# Editing a minibinder against a Tn5 transposase dimerisation domain protein

The target is a bacterial protein containing a Tn5 transposase dimerisation domain.

Target sequence: MFFHVLKNACKMEALQLSHMDRVERTLVLYMVVSWRIARLMRLGRTCPELDASLFFDADEIRSAYLLSKKPRPQTPPTLNQMIRLIASLGGFLGRKSDGEPGAKTLWIGLQRTLDAAATIQALRNEGA

Starting binder: SSEFVKEFKKVAEEAEDLLIEIAASSSEEAAELFEEFEEKLDELISMIVEFKKTSDDEELYEELKEAYRAIFSGKIIYKIL

Modelled complex:
């Protein structure tokens, strides 16, 4: 225990990260992505009127509207509006009885949105 | 002002340090660290929202949002890994 604490000093944290194997890196990424989904769901319920641009960049917002085939509104979208739109890409229907989106639909919809946004960015860089 | 930007950077650095610590932690330790990380992120959102209410500086507003999104998205972990 004592030697473990010494090795976990500030310099040992940097060394630990540089030597992580593929499984450990994958688990860390899953934890962060899962947490991000949970936070979006929570804030979408408690602070639904926040500007969506706090959480999504312009290409991500554009991609969500493009994939959903909905016209982009003239006013900036709210967080709740974007969460429901992204979740619809993952199967969220949005009926009265459905309430707010769950983690699965948001996860699927977010992956599709991020992939489309990365494609838009790649095309823009190509056409410089 | 420069005082606002200094305070924002301080909180942002604390959030980044927590994210790095999360990446180095065990899954059991991570839950408490995520709570602290969420508190720092909420503080940053509050600062950005208040900045928007009290300033017309659109360029800085966009920079603050971009800095927040980089932390929130976890992209810093990709650079380390």
């Amino acid at each position: 225990m004592f030697f473990h604490v010494l090795k976990n000093a500030c310099k040992m944290e940097a060394l630990q990260l540089s030597h992580m194997d593929r499984v450990e890196r994958t688990l860390v990424l899953y934890m962060v992505v899962s947490w991000r989904i949970a936070r979006l769901m929570r804030l979408g319920r408690t602070c639904p009127e926040l500007d969506a641009s706090l959480f999504f960049d312009a290409d991500e917002i554009r991609s969500a509207y493009l994939l959903s085939k909905k016209p982009r509104p003239q006013t900036p979208p709210t967080l709740n509006q974007m969460i429901r739109l992204i979740a619809s890409l993952g199967g969220f229907l949005g009926r009265k009885s459905d309430g707010e989106p769950g983690a699965k639909t948001l996860w699927i919809g977010l992956q599709r949105t991020l992939d489309a946004a990365a494609t838009i960015q790649a095309l823009r860089n190509e056409g410089a | 002002s420069s005082e606002f930007v200094k305070e924002f950077k301080k909180v942002a650095e604390e959030a980044e340090d927590l994210l790095i610590e999360i990446a180095a932690s065990s899954s059991e330790e991570a839950a408490e660290l995520f709570e602290e990380f969420e508190e720092k992120l909420d503080e940053l959102i509050s600062m950005i929202v208040e900045f928007k209410k009290t300033s017309d500086d659109e360029e800085l507003y966009e920079e603050l949002k971009e800095a927040y999104r980089a932390i929130f998205s976890g992209k810093i972990i990709y650079k380390i890994l």

All structures and binding changes here come from a model's predictions, and none were measured.

## F34Y + I45D + K65Y

This design underperformed the starting binder badly in silico. The model could not place it with confidence. The original side chains had touched the target's Met31, Val32 and Trp35 (Phe34), Leu50 and Phe55 (Ile45), and Ser53 and Leu54 (Lys65). Aspartate probably suited its greasy pocket poorly, but no edit was isolated.

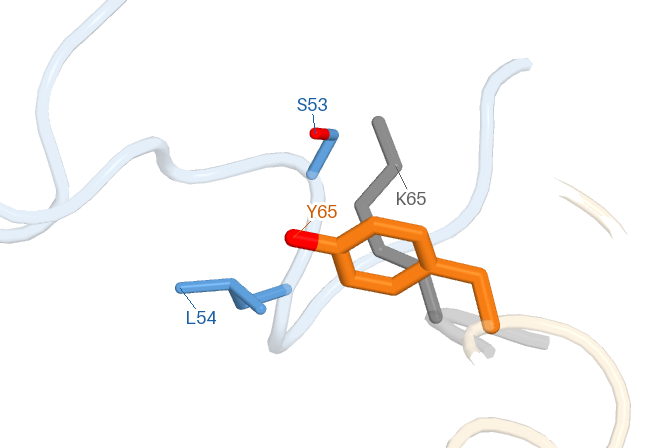
K65Y laid onto the earlier pose near Ser53 and Leu54, with the old side chain gray, the new one orange and target residues blue. Here and below, any dashes link polar atoms that lie close in one sampled model; the text goes by what most predictions agree on, which may be fewer bonds.

## E38M + K65Y

The pair was far less likely to bind, by the model, and yielded no reliable pose. Methionine could not replace Glu38's salt bridges to the target's Arg39 and Arg42, though the repeated K65Y was also a suspect.

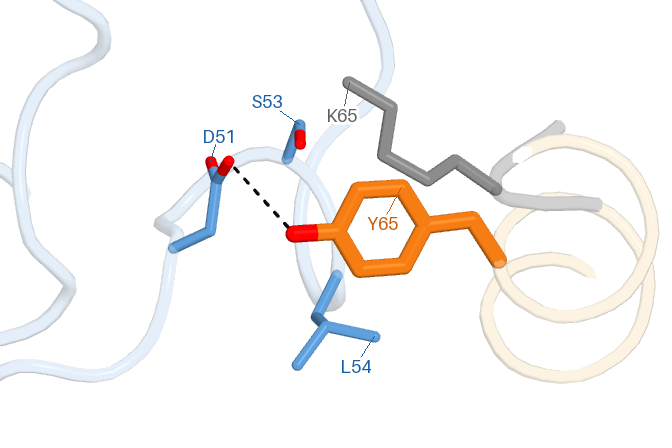
K65Y beside the target's Asp51, Ser53 and Leu54.

## F34Y + L81E

In silico, this design underperformed. Tyr34 kept the target's Trp35 but lost Met31 and Val32, while Glu81, at the binder's tail, kept Arg25 but lost Leu29. Added polarity may have cost hydrophobic packing at either site.

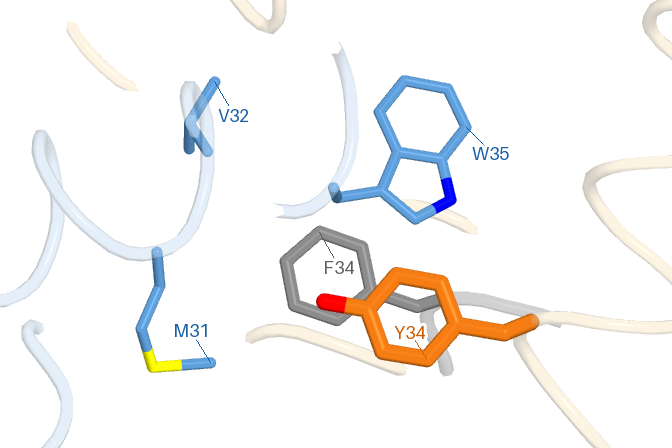
F34Y with the target's Met31, Val32 and Trp35.

## E21R + A30L + K65I

Predicted binding held level. Binder position 21 made no lasting contact, and Leu30 lay against the target's Met31 as alanine had. Ile65 gave up a hydrogen bond to the target's Ser53 yet touched both it and Leu54, suggesting that bond was dispensable here.

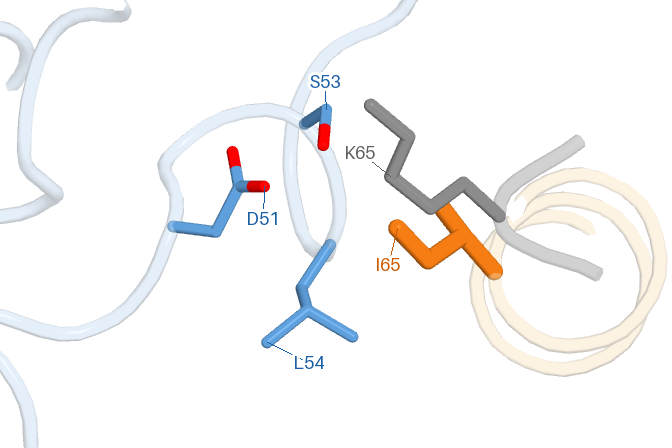
K65I near the target's Asp51, Ser53 and Leu54.

## L19I + F34Y + L81M

The model rated this design on par with the current lead. In a shifted pose, the binder's Ile19 and Ile77 reached the target's Trp35 as Glu38 and Leu41 left it. Tyr34 again lost Met31 and Val32, while Met81 kept Arg25 and Leu29 and added Val28. Tyrosine thus seemed tolerable in some company.

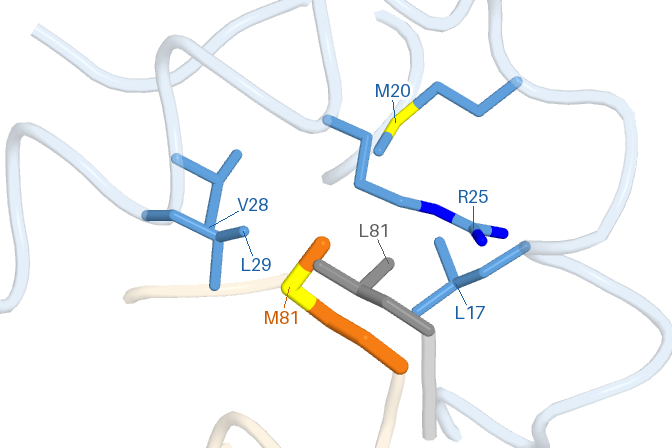
L81M among the target's Leu17, Met20, Arg25, Val28 and Leu29.

## F37Y + I80V

These edits made little difference in silico. Tyr37 preserved an aromatic ring against the target's Trp35, and binder position 80 had no persistent partner before or after.

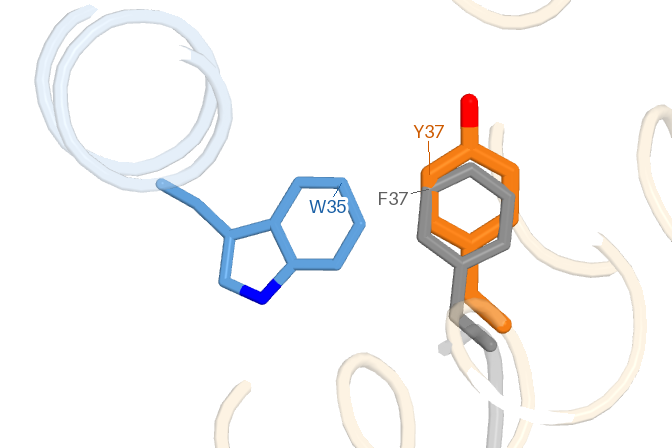
F37Y against the target's Trp35.

## R69F + G74Y

The design became much less likely to bind, by the model. Phe69, in the binder's third helix, lost arginine's hydrogen bond to the target's Ser53 backbone and its contact with Leu54. Tyr74 reached the target's Val32, but the pose moved, parting the binder's Tyr68 from Phe55 and its Phe72 from Leu40. Replacing a flexible loop glycine may have contributed.

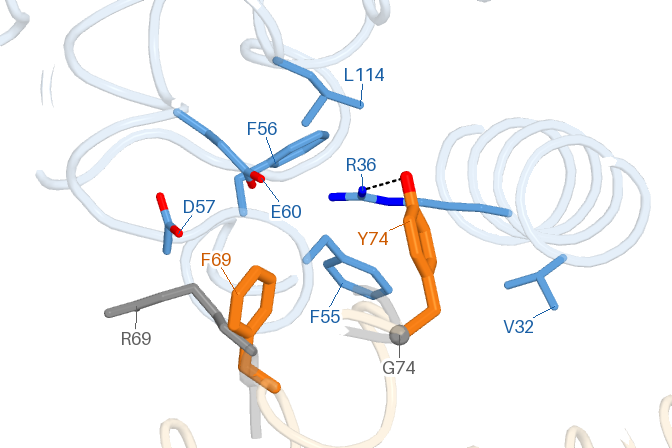
R69F and G74Y with the target's Val32, Arg36, Phe55, Phe56, Asp57, Glu60 and Leu114.

## Y61F + S73K

The result was a tie in silico. Position 61 lost only a glancing contact with the target's Asp51. Where serine had brushed the target's Arg36, Lys73 made a backbone hydrogen bond to it, plus salt bridges to Asp57 and Glu60. The contacts did not explain why this brought no gain.

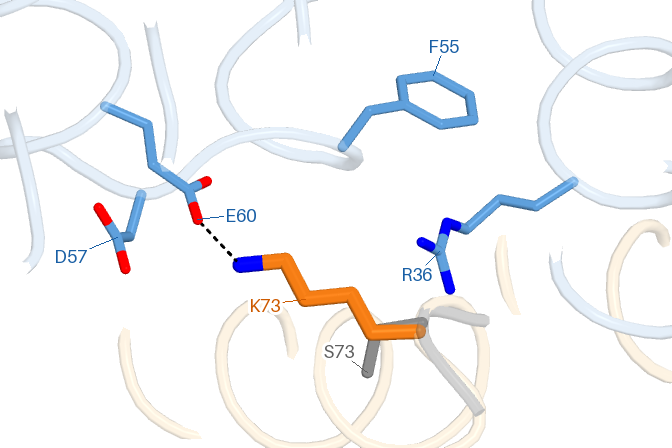
S73K near the target's Arg36, Phe55, Asp57 and Glu60.

## L41M + Y61R

This pair was about as likely to bind as the current lead, by the model. Met41 kept the target's Trp35 but left Arg39, and Arg61 found no stable partner. The binder's Tyr68 lost its hydrogen bond to Arg39, perhaps offset by new packing from Glu38.

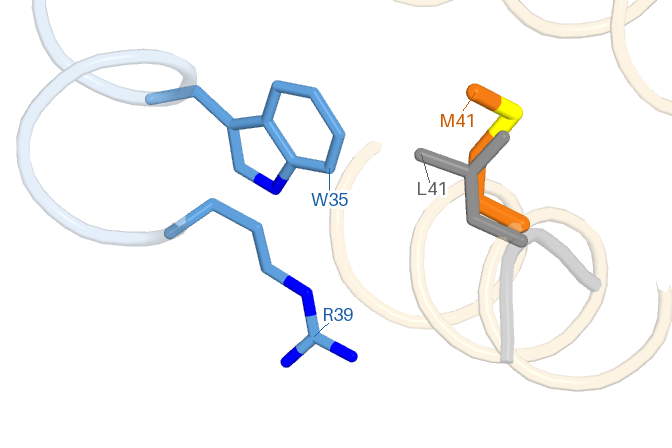
L41M beside the target's Trp35 and Arg39.

## A24P + D42A

The design underperformed by a wide margin in silico. Ala42 erased a salt bridge to the target's Arg39, and the binder's Tyr68 lost its bond to that arginine. Pro24 made no lasting contact, but proline could have disturbed the binder's first helix.

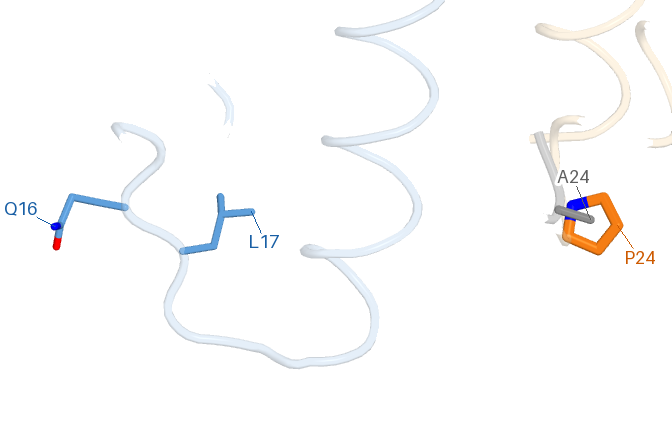
A24P near the target's Gln16 and Leu17.

## E38M + Y68N + S73N

By the model, binding became far less likely. Met38 exchanged salt bridges for packing on the target's Trp35 and Arg39. Asn68 bonded to the target's Leu54 backbone but lost tyrosine's packing on Leu54 and Phe55 and its bond to Arg39. The pose shifted, and Asn73's new hydrogen bond to Arg36 apparently could not compensate.

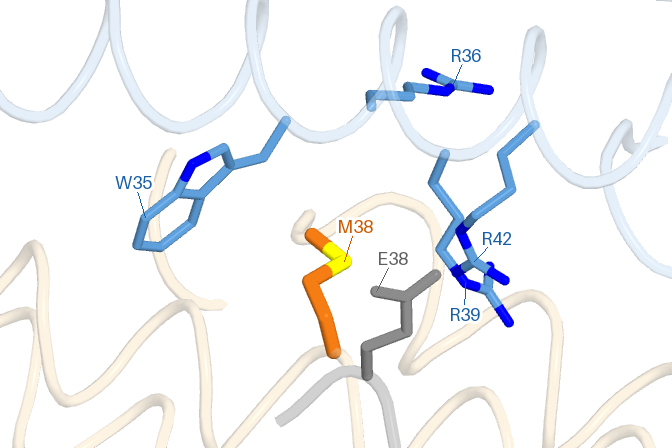
E38M with the target's Trp35, Arg36, Arg39 and Arg42.

## A30V + Y68E + L81D

This design fell far behind in silico, with no dependable pose. Val30 was a modest change beside the target's Met31. Likelier causes were the acids replacing Tyr68 and Leu81, which had covered the target's hydrophobic Leu54, Phe55 and Leu29.

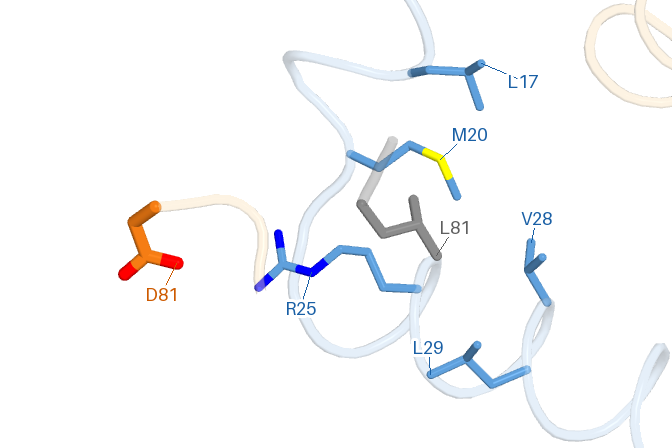
L81D laid onto the earlier pose near the target's Leu17, Met20, Arg25, Val28 and Leu29.

## F72A + S73Q + I80N

The trio underperformed in silico. Phe72 had nestled among the target's Arg36, Arg39, Leu40 and Phe55, whereas alanine only grazed Trp35. Gln73 made faint contacts and Asn80 no lasting ones. The pose shifted and the binder's Tyr68 and Arg69 both left Phe55, suggesting the ring had steadied its neighbours.

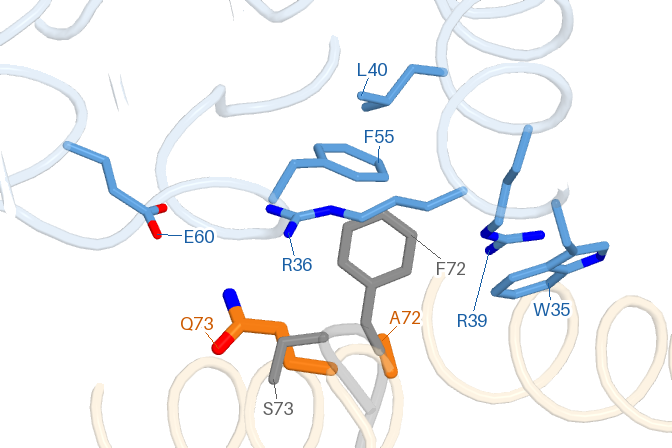
F72A and S73Q with the target's Trp35, Arg36, Arg39, Leu40, Phe55 and Glu60.

## S26N + S73Q

This design outperformed the current lead in silico and replaced it, carrying both edits forward. Gln73, longer than serine, hydrogen-bonded to the target's Glu60. Asn26, in a binder loop, brushed the target's Glu24 and Val28, while neighbouring Ser27 gained a backbone hydrogen bond to Glu24. Either end of the interface could have supplied the gain.

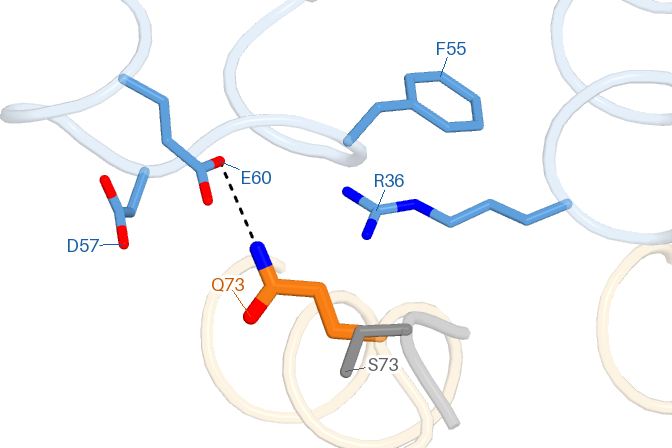
S73Q near the target's Arg36, Phe55, Asp57 and Glu60.

## I22V + F72S + I80E

Against the new lead, the design was less likely to bind, by the model. Val22 and Glu80 lost only faint contacts, but Ser72 gave up nearly all of phenylalanine's packing. The pose moved, and the binder's Ile77 and Leu81 left the target's Val32 and Leu29. As with alanine, a small residue at 72 seemed inadequate.

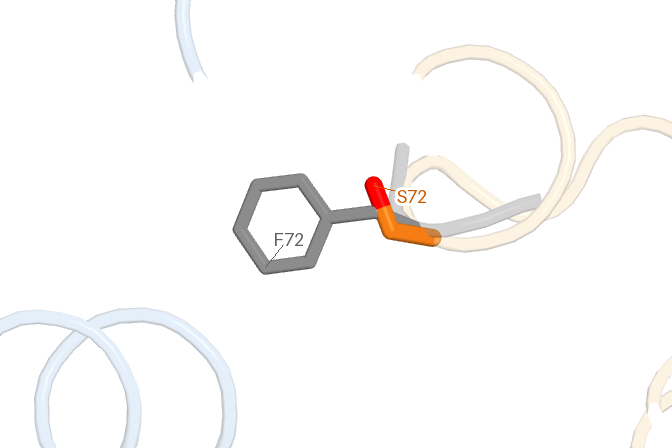
F72S, with the old binder laid onto the new pose and no target residue close enough to draw.

## I22Y + K65L + L81E

The combination underperformed heavily in silico and could not be placed reliably. Leu65 could not retain lysine's salt bridge to the target's Asp51 or its bond to Ser53, though isoleucine had been tolerated earlier. Bulk at 22, near the target's Val28 and Val32, or another acidic tail may have mattered more.

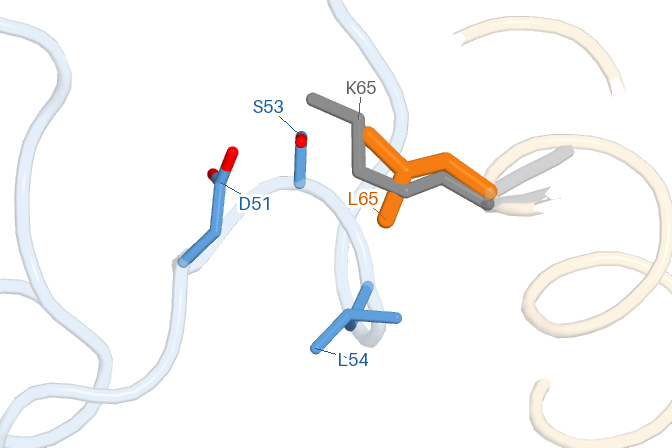
K65L laid onto the earlier pose beside the target's Asp51, Ser53 and Leu54.

## F34E + D42V

These edits left the binder much less likely to bind, by the model. Glu34 hydrogen-bonded to the target's Trp35 but abandoned Met31 and Val32, and Val42 lost the salt bridges to Arg39 and Arg42. Charge on a greasy patch and a hydrophobe beside arginines both looked mismatched.

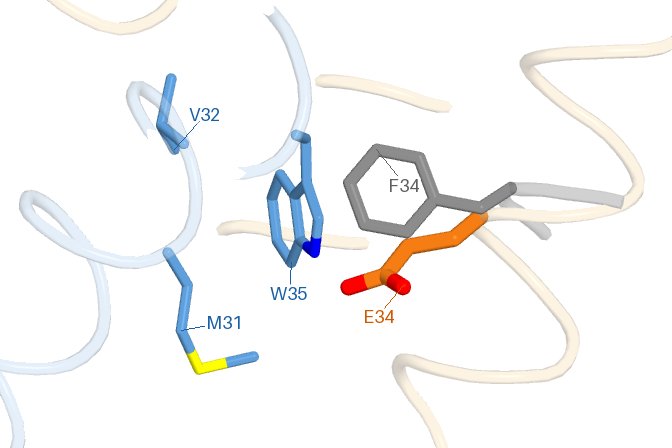
F34E facing the target's Met31, Val32 and Trp35.

## A30F + Y68I

In silico, the design trailed far behind. Phe30 still touched the target's Met31, but Ile68 only skimmed Leu54, losing Phe55 and the bond to Arg39. The binder's Ser27 also lost its bond to Glu24. Hydrophobicity alone seemed insufficient at 68, though Phe30's bulk may have shared the blame.

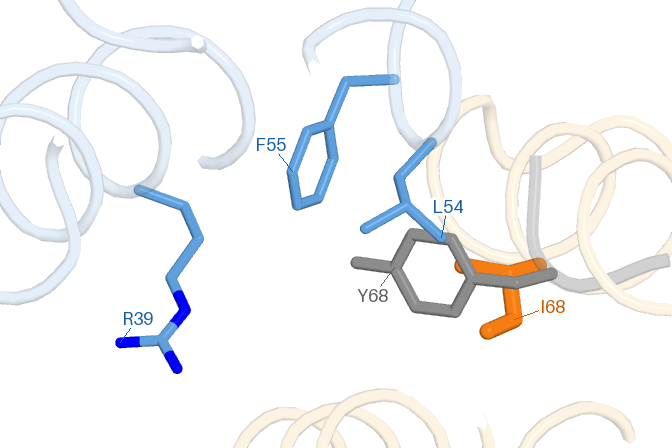
Y68I near the target's Arg39, Leu54 and Phe55.

## F34L + E38D + I45L

This design outperformed the current lead in silico, and all three edits, each in the second helix, were kept. Leu34 retained the target's Met31, Val32 and Trp35. The shorter Asp38 preserved both arginine salt bridges, adding a hydrogen bond to Trp35 and a backbone one to Arg39. Leu45 kept Leu50 and traded Phe55 for Leu43 and Leu54. Similar chemistry in new shapes may have let the helix fit more snugly.

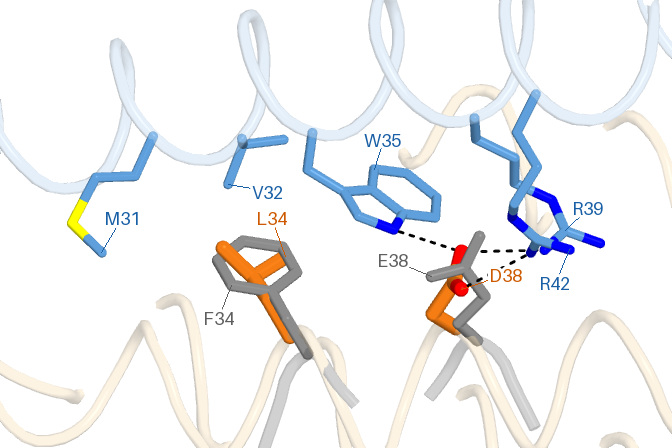
E38D and F34L with the target's Met31, Val32, Trp35, Arg39 and Arg42.

## What this target wants

The best design combined S26N + F34L + E38D + I45L + S73Q. It had a confidently predicted interface and far outperformed the start in silico.

Final binder: SSEFVKEFKKVAEEAEDLLIEIAASNSEEAAELLEEFDEKLDELLSMIVEFKKTSDDEELYEELKEAYRAIFQGKIIYKIL

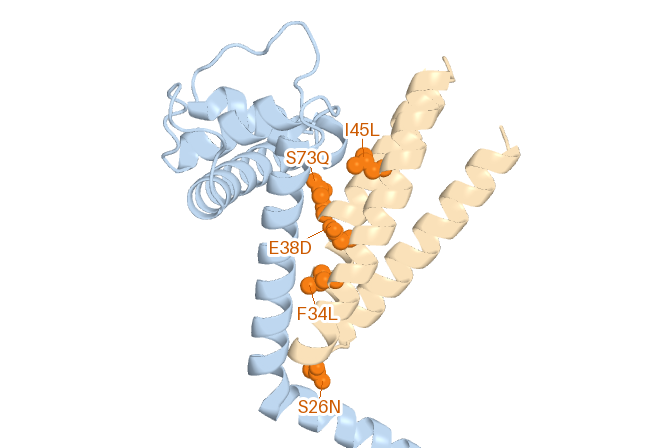
The final complex, with the target pale blue, the binder pale orange and the changed side chains as orange spheres.

The predictions favored hydrophobic residues at binder positions 34, 37 and 41 around the target's Trp35, and at 45 toward Leu43, Leu50 and Leu54. They favored acids at 38 and 42 facing Arg39 and Arg42, with leucine at 34 and 45 and aspartate at 38 in the best combination.

On the third helix, the model preferred Tyr68, Arg69 and Phe72 around the target's Phe55, with Gln73 reaching Glu60. Lys65 paired with the target's Asp51, though it once proved replaceable. The tail did best with leucine or methionine at 81, against the target's Leu29.

Most edits were tested in groups, so individual credit remains uncertain. Still, the predictions favored avoiding acids at 34, 45, 68 and 81, tyrosine at 65, loss of charge at 38 or 42, and removal of the rings at 68 and 72.